Side-chain swaps in a nanobody against a HIT family protein

The target is a HIT family protein from Gammaproteobacteria: MYNHEPKNYSCPFCRMSQNGISQENDIVYEADNVFACISLDHHENSGPTFLVVPKLHVENIYDITDELLSEVMKVAKSIAIQARELWDTDGITIWQHNEPSGSQDVWHLHVHVKCRFAGDNLYASKNIKTEDALRNSWARELRTHLSLSQEI

The starting nanobody, numbered sequentially along its chain: QVQLQESGGGSVQPGGSLTLSCAASGYTFSSYSMGWFRQAPGKENEGVAAITPRRGRTTYADSVKGRFTISRDNAKDTVYLRMNSLKPEDTAIYYCASGGWNILQAEAVAYWGQGTQVTVSS

A model of the two together, with the target as the first chain:
């Protein structure tokens, strides 16, 4: 059995989805079925991480429909392109975790878009809480950039 | 409490030089981009120079390229602006700023300094 969500799970992404995009929250992009937000954490020495999330509560890659997964990945691609342009990153890492042994710890599918810099040593670096002011600044930068872009 | 304290402002004749400093405290300085802005009387803030964390990539306004140099010292939590070949047009209040990576865009600014006056006149 690949589902690990406990009964009566209070999903943080479902709650965030109800709040919608604004200049004062972590959401940087919103469409009918998908939204994106800045992660609370980032890897030490790397840039921000953005999370692309289906609004429908789907736990993992096994349960999501092909159509919704495609919509999620199109938004992830768009954010990768725009973040690279906005911050002149040296690279982008995209990953998605399934089940506890796959490093999943929130029971709602989310795709990570990680901003990389040469020598940041991502896989050996610590994932740390981002200071609120820095997280808010990164979110505002991308949100503003996406709103001025015609990228879909 | 987060603090950005500018110093090094003053009066100088055209063609002179000044170096501004901005000492930061109360947050993780090495994670933020640092920038210098200026505001002349009756004009809007303009971005002057920026430097990214860690790799130290720099950006300059066209009006100051070749004359101004931004640098940072993460061990001292301080950003500097060396200003050479100063012109009367450089007269302004200079502010340091700290925030996201494209710091010269207002949306990226998390913290502002109090400002230091630079006056270039005969």
């Amino acid at each position: 059995m690949y589902n690990h969500e406990p009964k009566n799970y209070s999903c943080p992404f479902c709650r965030m989805s109800q709040n919608g995009i604004s200049q004062e929250n972590d959401i940087v992009y919103e469409a009918d079925n998908v939204f994106a937000c800045i992660s609370l954490d980032h890897h030490e020495n790397s840039g921000p991480t953005f999370l692309v999330v289906p609004k429908l509560h789907v736990e993992n890659i096994y349960d999501i429909t092909d159509e919704l997964l495609s919509e999620v990945m199109k938004v992830a691609k768009s954010i990768a392109i725009q973040a690279r342009e906005l911050w002149d990153t040296d690279g982008i890492t995209i990953w998605q975790h399934n089940e506890p042994s796959g490093s999943q710890d929130v029971w709602h599918l989310h795709v990570h878009v990680k901003c990389r810099f040469a020598g940041d040593n991502l896989y050996a670096s610590k994932n740390i809480k981002t200071e609120d002011a820095l997280r808010n600044s990164w979110a505002r930068e991308l949100r503003t950039h996406l709103s001025l872009s015609q990228e879909i | 409490q987060v603090q950005l304290q500018e110093s090094g402002g003053g009066s100088v004749q055209p063609g002179g030089s000044l170096t501004l400093s901005c000492a930061a405290s109360g947050y993780t300085f090495s994670s933020y981009s640092m920038g210098w802005f200026r505001q002349a009387p009756g004009k809007e803030n303009e971005g002057v120079a920026a430097i990214t964390p860690r790799r130290g990539r720099t950006t300059y306004a066209d009006s100051v390229k070749g004359r101004f140099t931004i640098s940072r010292d993460n061990a001292k939590d301080t950003v500097y602006l060396r200003m050479n070949s100063l012109k009367p047009e450089d007269t302004a209040i200079y502010y340091c700023a700290s925030g996201g990576w494209n710091i010269l865009q207002a949306e990226a600014v998390a913290y502002w300094g109090q400002g230091t006056q630079v006056t270039v006149s005969s």

All structures and outcomes here are computed predictions, and none has been confirmed by experiment.

The first round combined the binder swaps R54H and Y111L, and predicted affinity fell below that of the starting design, which remained the reference. In CDR2, R54 had hydrogen-bonded to the target's N45; histidine bonded to that residue's backbone and also reached the target's F117. In CDR3, Y111 had rested against the target's A133, whereas leucine found no stable partner. The binder's T28 also lost its hydrogen bonds to the target's E131. These losses may explain the result, but neither swap can be blamed alone.

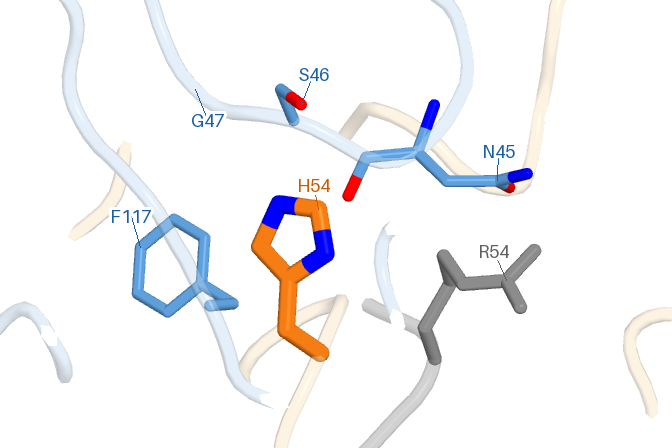
R54H near target residues N45, S46, G47 and F117, with the old side chain in gray, the new one in orange and the target's residues in blue. Dashes in these pictures mark polar contacts in a single prediction; the text counts only contacts that most of the models share.

Y32L, in CDR1, was predicted to impair binding severely. The tyrosine had hydrogen-bonded to the target's E131 and lain against both E131 and L134. The variant could not be placed reliably on the target. Leucine has neither a ring nor a hydroxyl, so this position probably needs more than hydrophobicity.

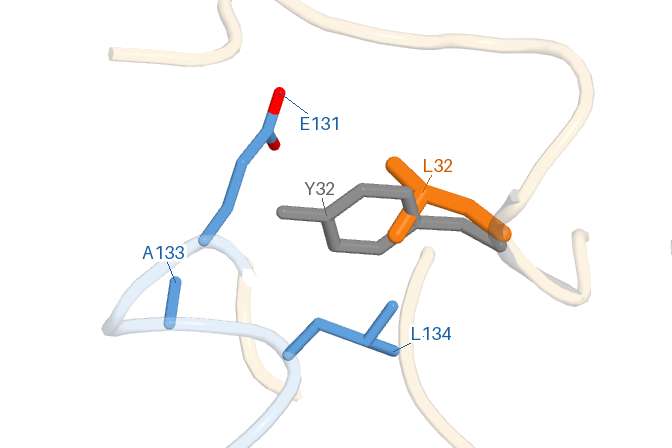
Y32L, overlaid on the earlier design's pose, near target residues E131, A133 and L134.

With Y27R, also in CDR1, predicted affinity fell sharply. The tyrosine had only grazed the target's E131, yet arginine left the complex without a dependable structure. Such a faint contact does not explain the loss, although a long, charged side chain might disturb the loop's shape.

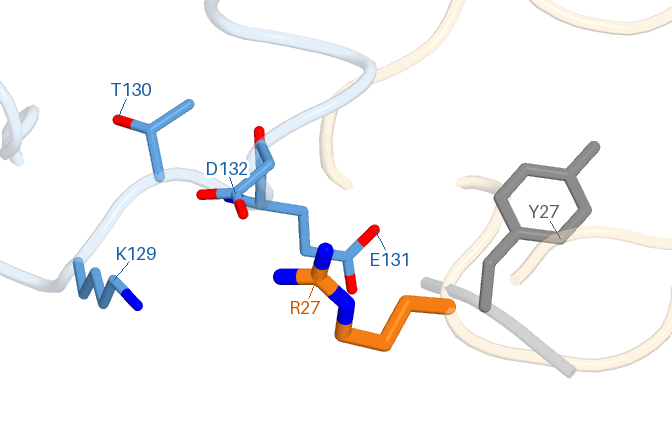
Y27R, superimposed on the earlier design's pose, beside target residues K129, T130, E131 and D132.

The CDR3 swap G100D scored far below the reference. The glycine had sat in light contact with the target's helical residues L134, S137, W138 and E141, and the variant's placement was uncertain. Aspartate probably crowded this spot, with the added burden of a negative charge near E141.

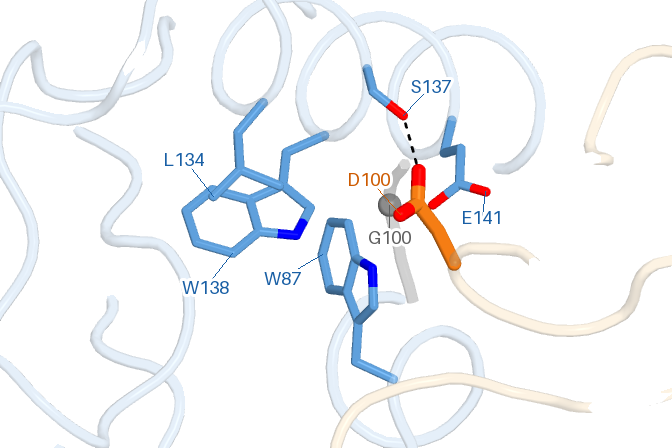
G100D with target residues W87, L134, S137, W138 and E141.

Predicted affinity was also much lower with N102H. This CDR3 asparagine had hydrogen-bonded to the backbone of the target's L86, while its own backbone bonded to the target's E141. Histidine yielded no trustworthy complex, perhaps because its larger ring could not reproduce the geometry of the small amide.

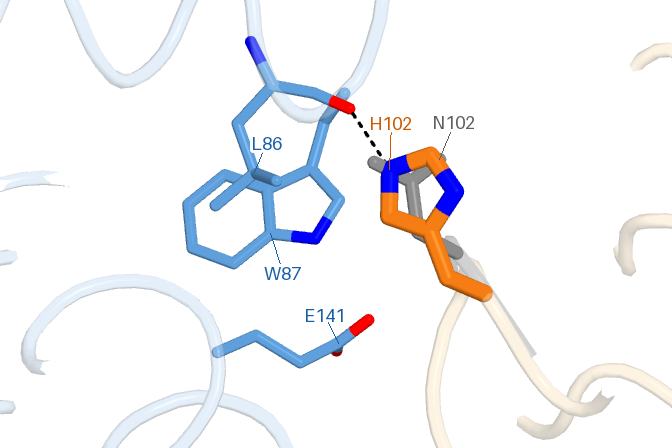
N102H with target residues L86, W87 and E141.

Together, R54K and E107K were predicted to impair binding greatly. R54 had bonded to the target's N45, while E107, in CDR3, had lain against the target's R140 and T144 and made a backbone hydrogen bond to R140. No convincing arrangement emerged for the variant. Lysine at 107 could be repelled by R140, but the effects of the two swaps cannot be separated.

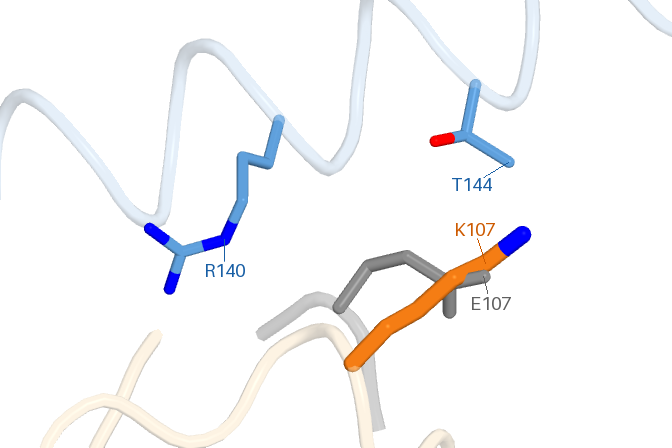
E107K, laid over the earlier design's pose, with target residues R140 and T144.

E107V raised predicted affinity, and this design became the reference. Valine kept the backbone hydrogen bond to the target's R140 but leaned against E141 in place of R140 and T144. The glutamate had formed no salt bridge with R140, so its charge may have contributed little. A compact, neutral side chain plausibly suited the neighborhood of the acidic E141 better.

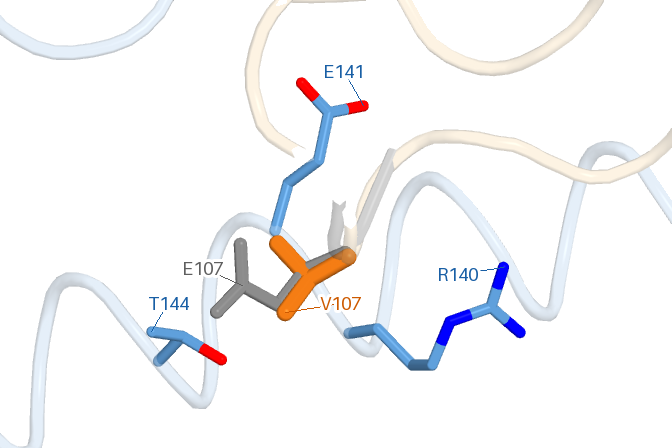
E107V with target residues R140, E141 and T144.

At the same position, V107W scored far below the new reference. Valine's backbone bond to the target's R140 and its contact with E141 gave way to an unreliable model of the complex. Tryptophan is hydrophobic too, so its bulk was the likely problem against this helix.

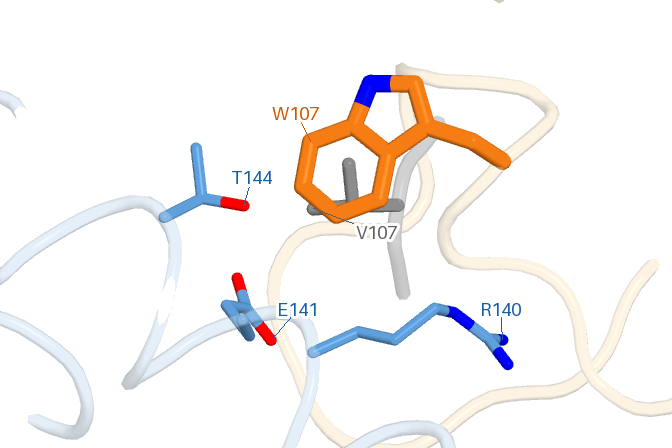
V107W with target residues R140, E141 and T144.

The pair Y27H and R54F was predicted to improve binding, and both swaps joined valine 107 in the reference. Histidine 27 just brushed the target's E131, as tyrosine had. Phenylalanine 54 gave up arginine's hydrogen bond to the backbone of the target's N45 and spread across N45, S46 and F117. Elsewhere, the binder's Y32 and A110 lost some packing. A broad nonpolar ring may suit these target loops, though histidine 54 had also reached F117 in a poorer design, and neither swap here was tested alone.

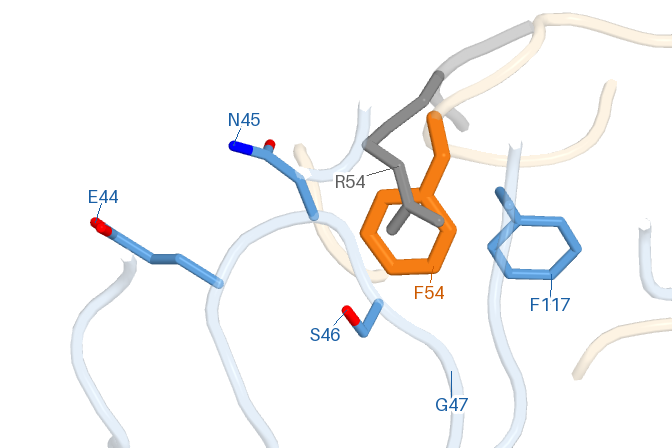
R54F with target residues E44, N45, S46, G47 and F117.

Predicted affinity dropped steeply with the CDR1 swaps S31R and Y32H. Serine 31 had only skimmed the target's H42, L134 and W138, whereas arginine settled against H42 and I128. Histidine 32 stayed against the target's L134 but lost tyrosine's hydrogen bond to E131. Considered alongside Y32L, this suggests that the bond matters, although arginine 31 may share responsibility.

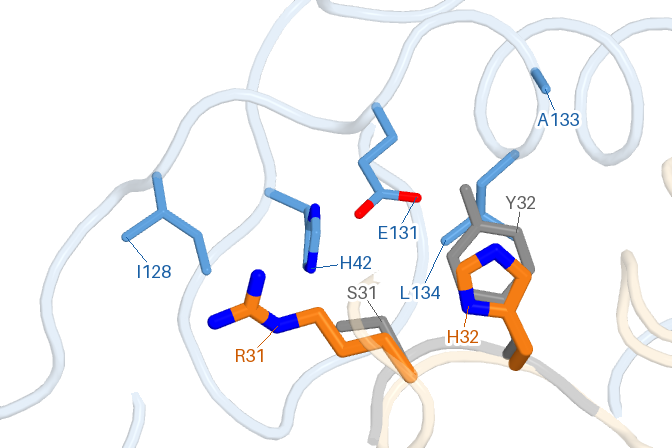
S31R and Y32H with target residues H42, I128, E131, A133 and L134.

S31A combined with N102P scored far below the reference as well. Serine 31 had made only faint contacts, but N102 had linked the target's L86 and E141 through hydrogen bonds. The variant's position on the target was left in doubt. Proline lacks both the side-chain amide and a backbone NH, making it the likelier cause, though this round did not isolate it.

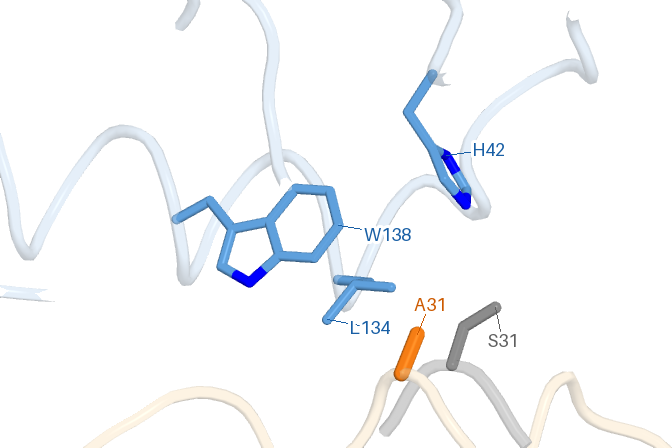
S31A with target residues H42, L134 and W138.

G100A made predicted affinity much lower. Where glycine had lightly touched the target's helix, alanine pressed against S137 and E141. The binder's N102 lost its hydrogen bond to the backbone of the target's L86, and the binder's A108 lost its hold on the target's S137 and E141, despite some gains in CDR2. As with aspartate, any side chain here may push CDR3 out of place or restrict a bend that glycine allows.

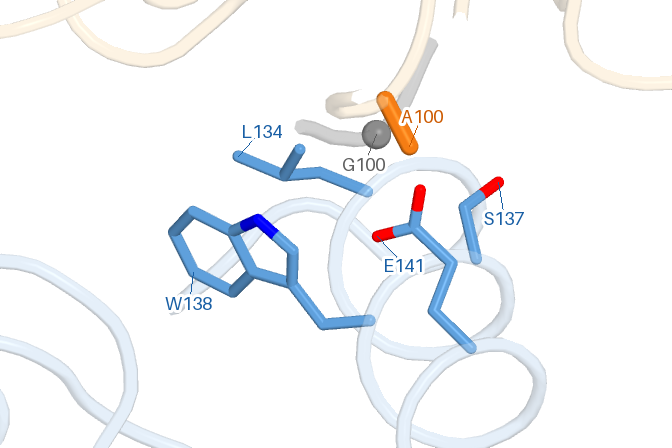
G100A with target residues L134, S137, W138 and E141.

With W101I, in CDR3, predicted affinity rose, and the swap was carried into the reference. In the preceding reference, tryptophan had contacted the target's W87 and F117. Isoleucine retained these, kept the backbone hydrogen bond to the target's E141 and also reached W138. The binder's F54 gained contact with the target's G47, and its R57 replaced its R55 against F117. A smaller, branched hydrophobic side chain seemed to nestle more easily among the target's aromatic rings.

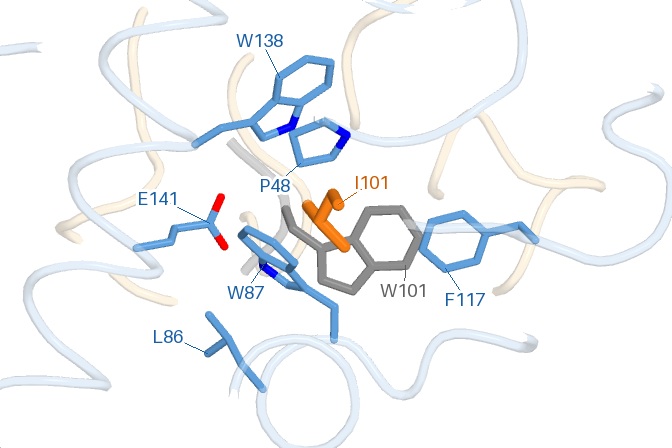
W101I with target residues P48, L86, W87, F117, W138 and E141.

G99S, in CDR3, was predicted to impair binding heavily. Glycine had grazed the target's L134 and S137, and serine was just as loosely engaged, with S137 and E141. The binder shifted, however: its R55 and R57 lost hydrogen bonds to the backbones of the target's A118 and D88, respectively, while other bonds formed. Glycine probably mattered more for the loop's shape than for direct contact.

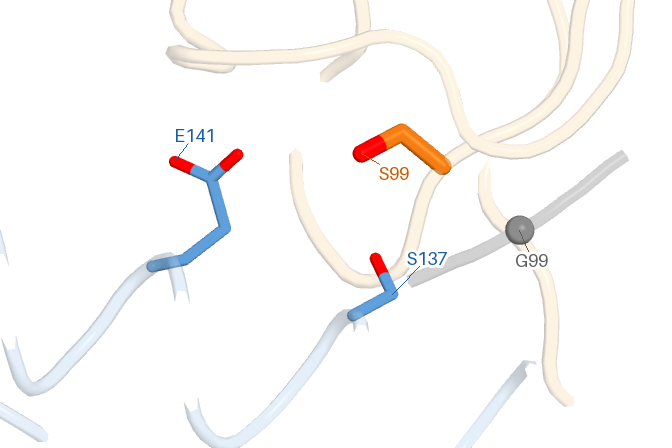
G99S with target residues S137 and E141.

I101Y scored below the reference. Tyrosine added a hydrogen bond to the backbone of the target's W87 and kept the contacts with W87, F117 and E141, but no longer reached W138. The binder's R55 traded its bond to the target's A118 for interactions with D88 and D90. Since tryptophan had also done less well than isoleucine, a compact fit here appeared more valuable than an aromatic ring or extra polar bonds.

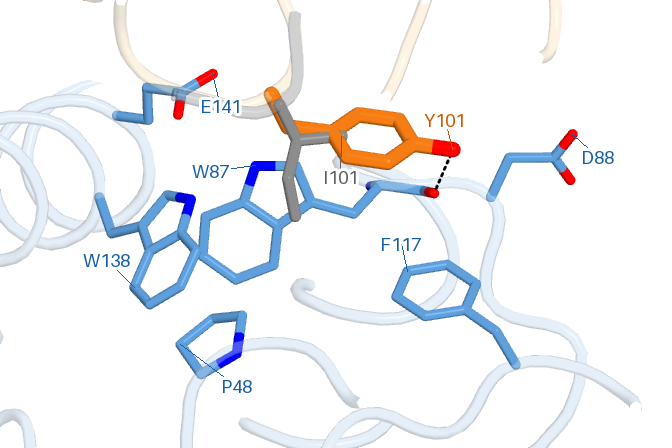
I101Y with target residues P48, W87, D88, F117, W138 and E141.

The best design carried Y27H, R54F, W101I and E107V. Its predicted affinity was far higher than that of the starting nanobody, and its interface was modelled with confidence.

Its sequence: QVQLQESGGGSVQPGGSLTLSCAASGHTFSSYSMGWFRQAPGKENEGVAAITPFRGRTTYADSVKGRFTISRDNAKDTVYLRMNSLKPEDTAIYYCASGGINILQAVAVAYWGQGTQVTVSS

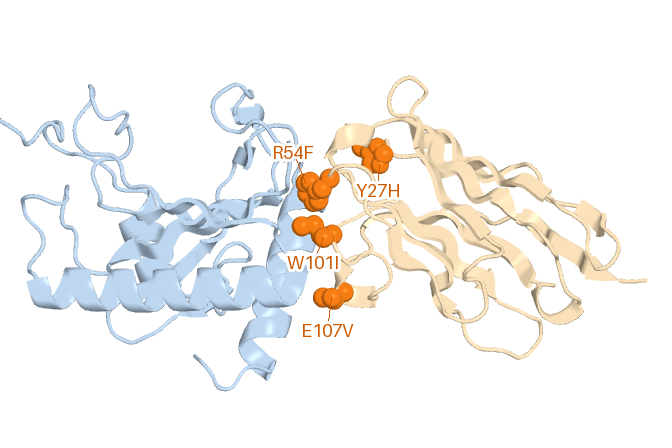
The whole final complex, with the target in pale blue, the binder in pale orange and the side chains that differ from the start as orange spheres.

Against this target, the predictions favor a close-fitting CDR3 with compact side chains. Binder position 101 suits isoleucine among the target's W87, F117 and W138, and position 107 suits valine beside the target's R140 and E141. The binder's backbone at 101, 102 and 107 to 109 carries hydrogen bonds to the target's S137, R140 and E141. Glycines 99 and 100 appear necessary to preserve that arrangement, and asparagine 102 supplies a link to the backbone of the target's L86.

Around CDR3, the predictions favor keeping the binder's Y32, which joins its T28 in bonding to the target's E131. Phenylalanine 54 covers the target's N45 to G47 and F117, although its benefit was seen only together with histidine 27. The binder's R55 and R57 bond to the backbones of the target's A118 and D88, and its Y111 rests on the target's A133, but none of these was varied alone.

The models argue against large aromatic rings at binder positions 101 and 107, arginine at 27, and replacing Y32, G99, G100 or N102. New contacts are best judged by what they displace, since several variants gained them while predicted affinity fell.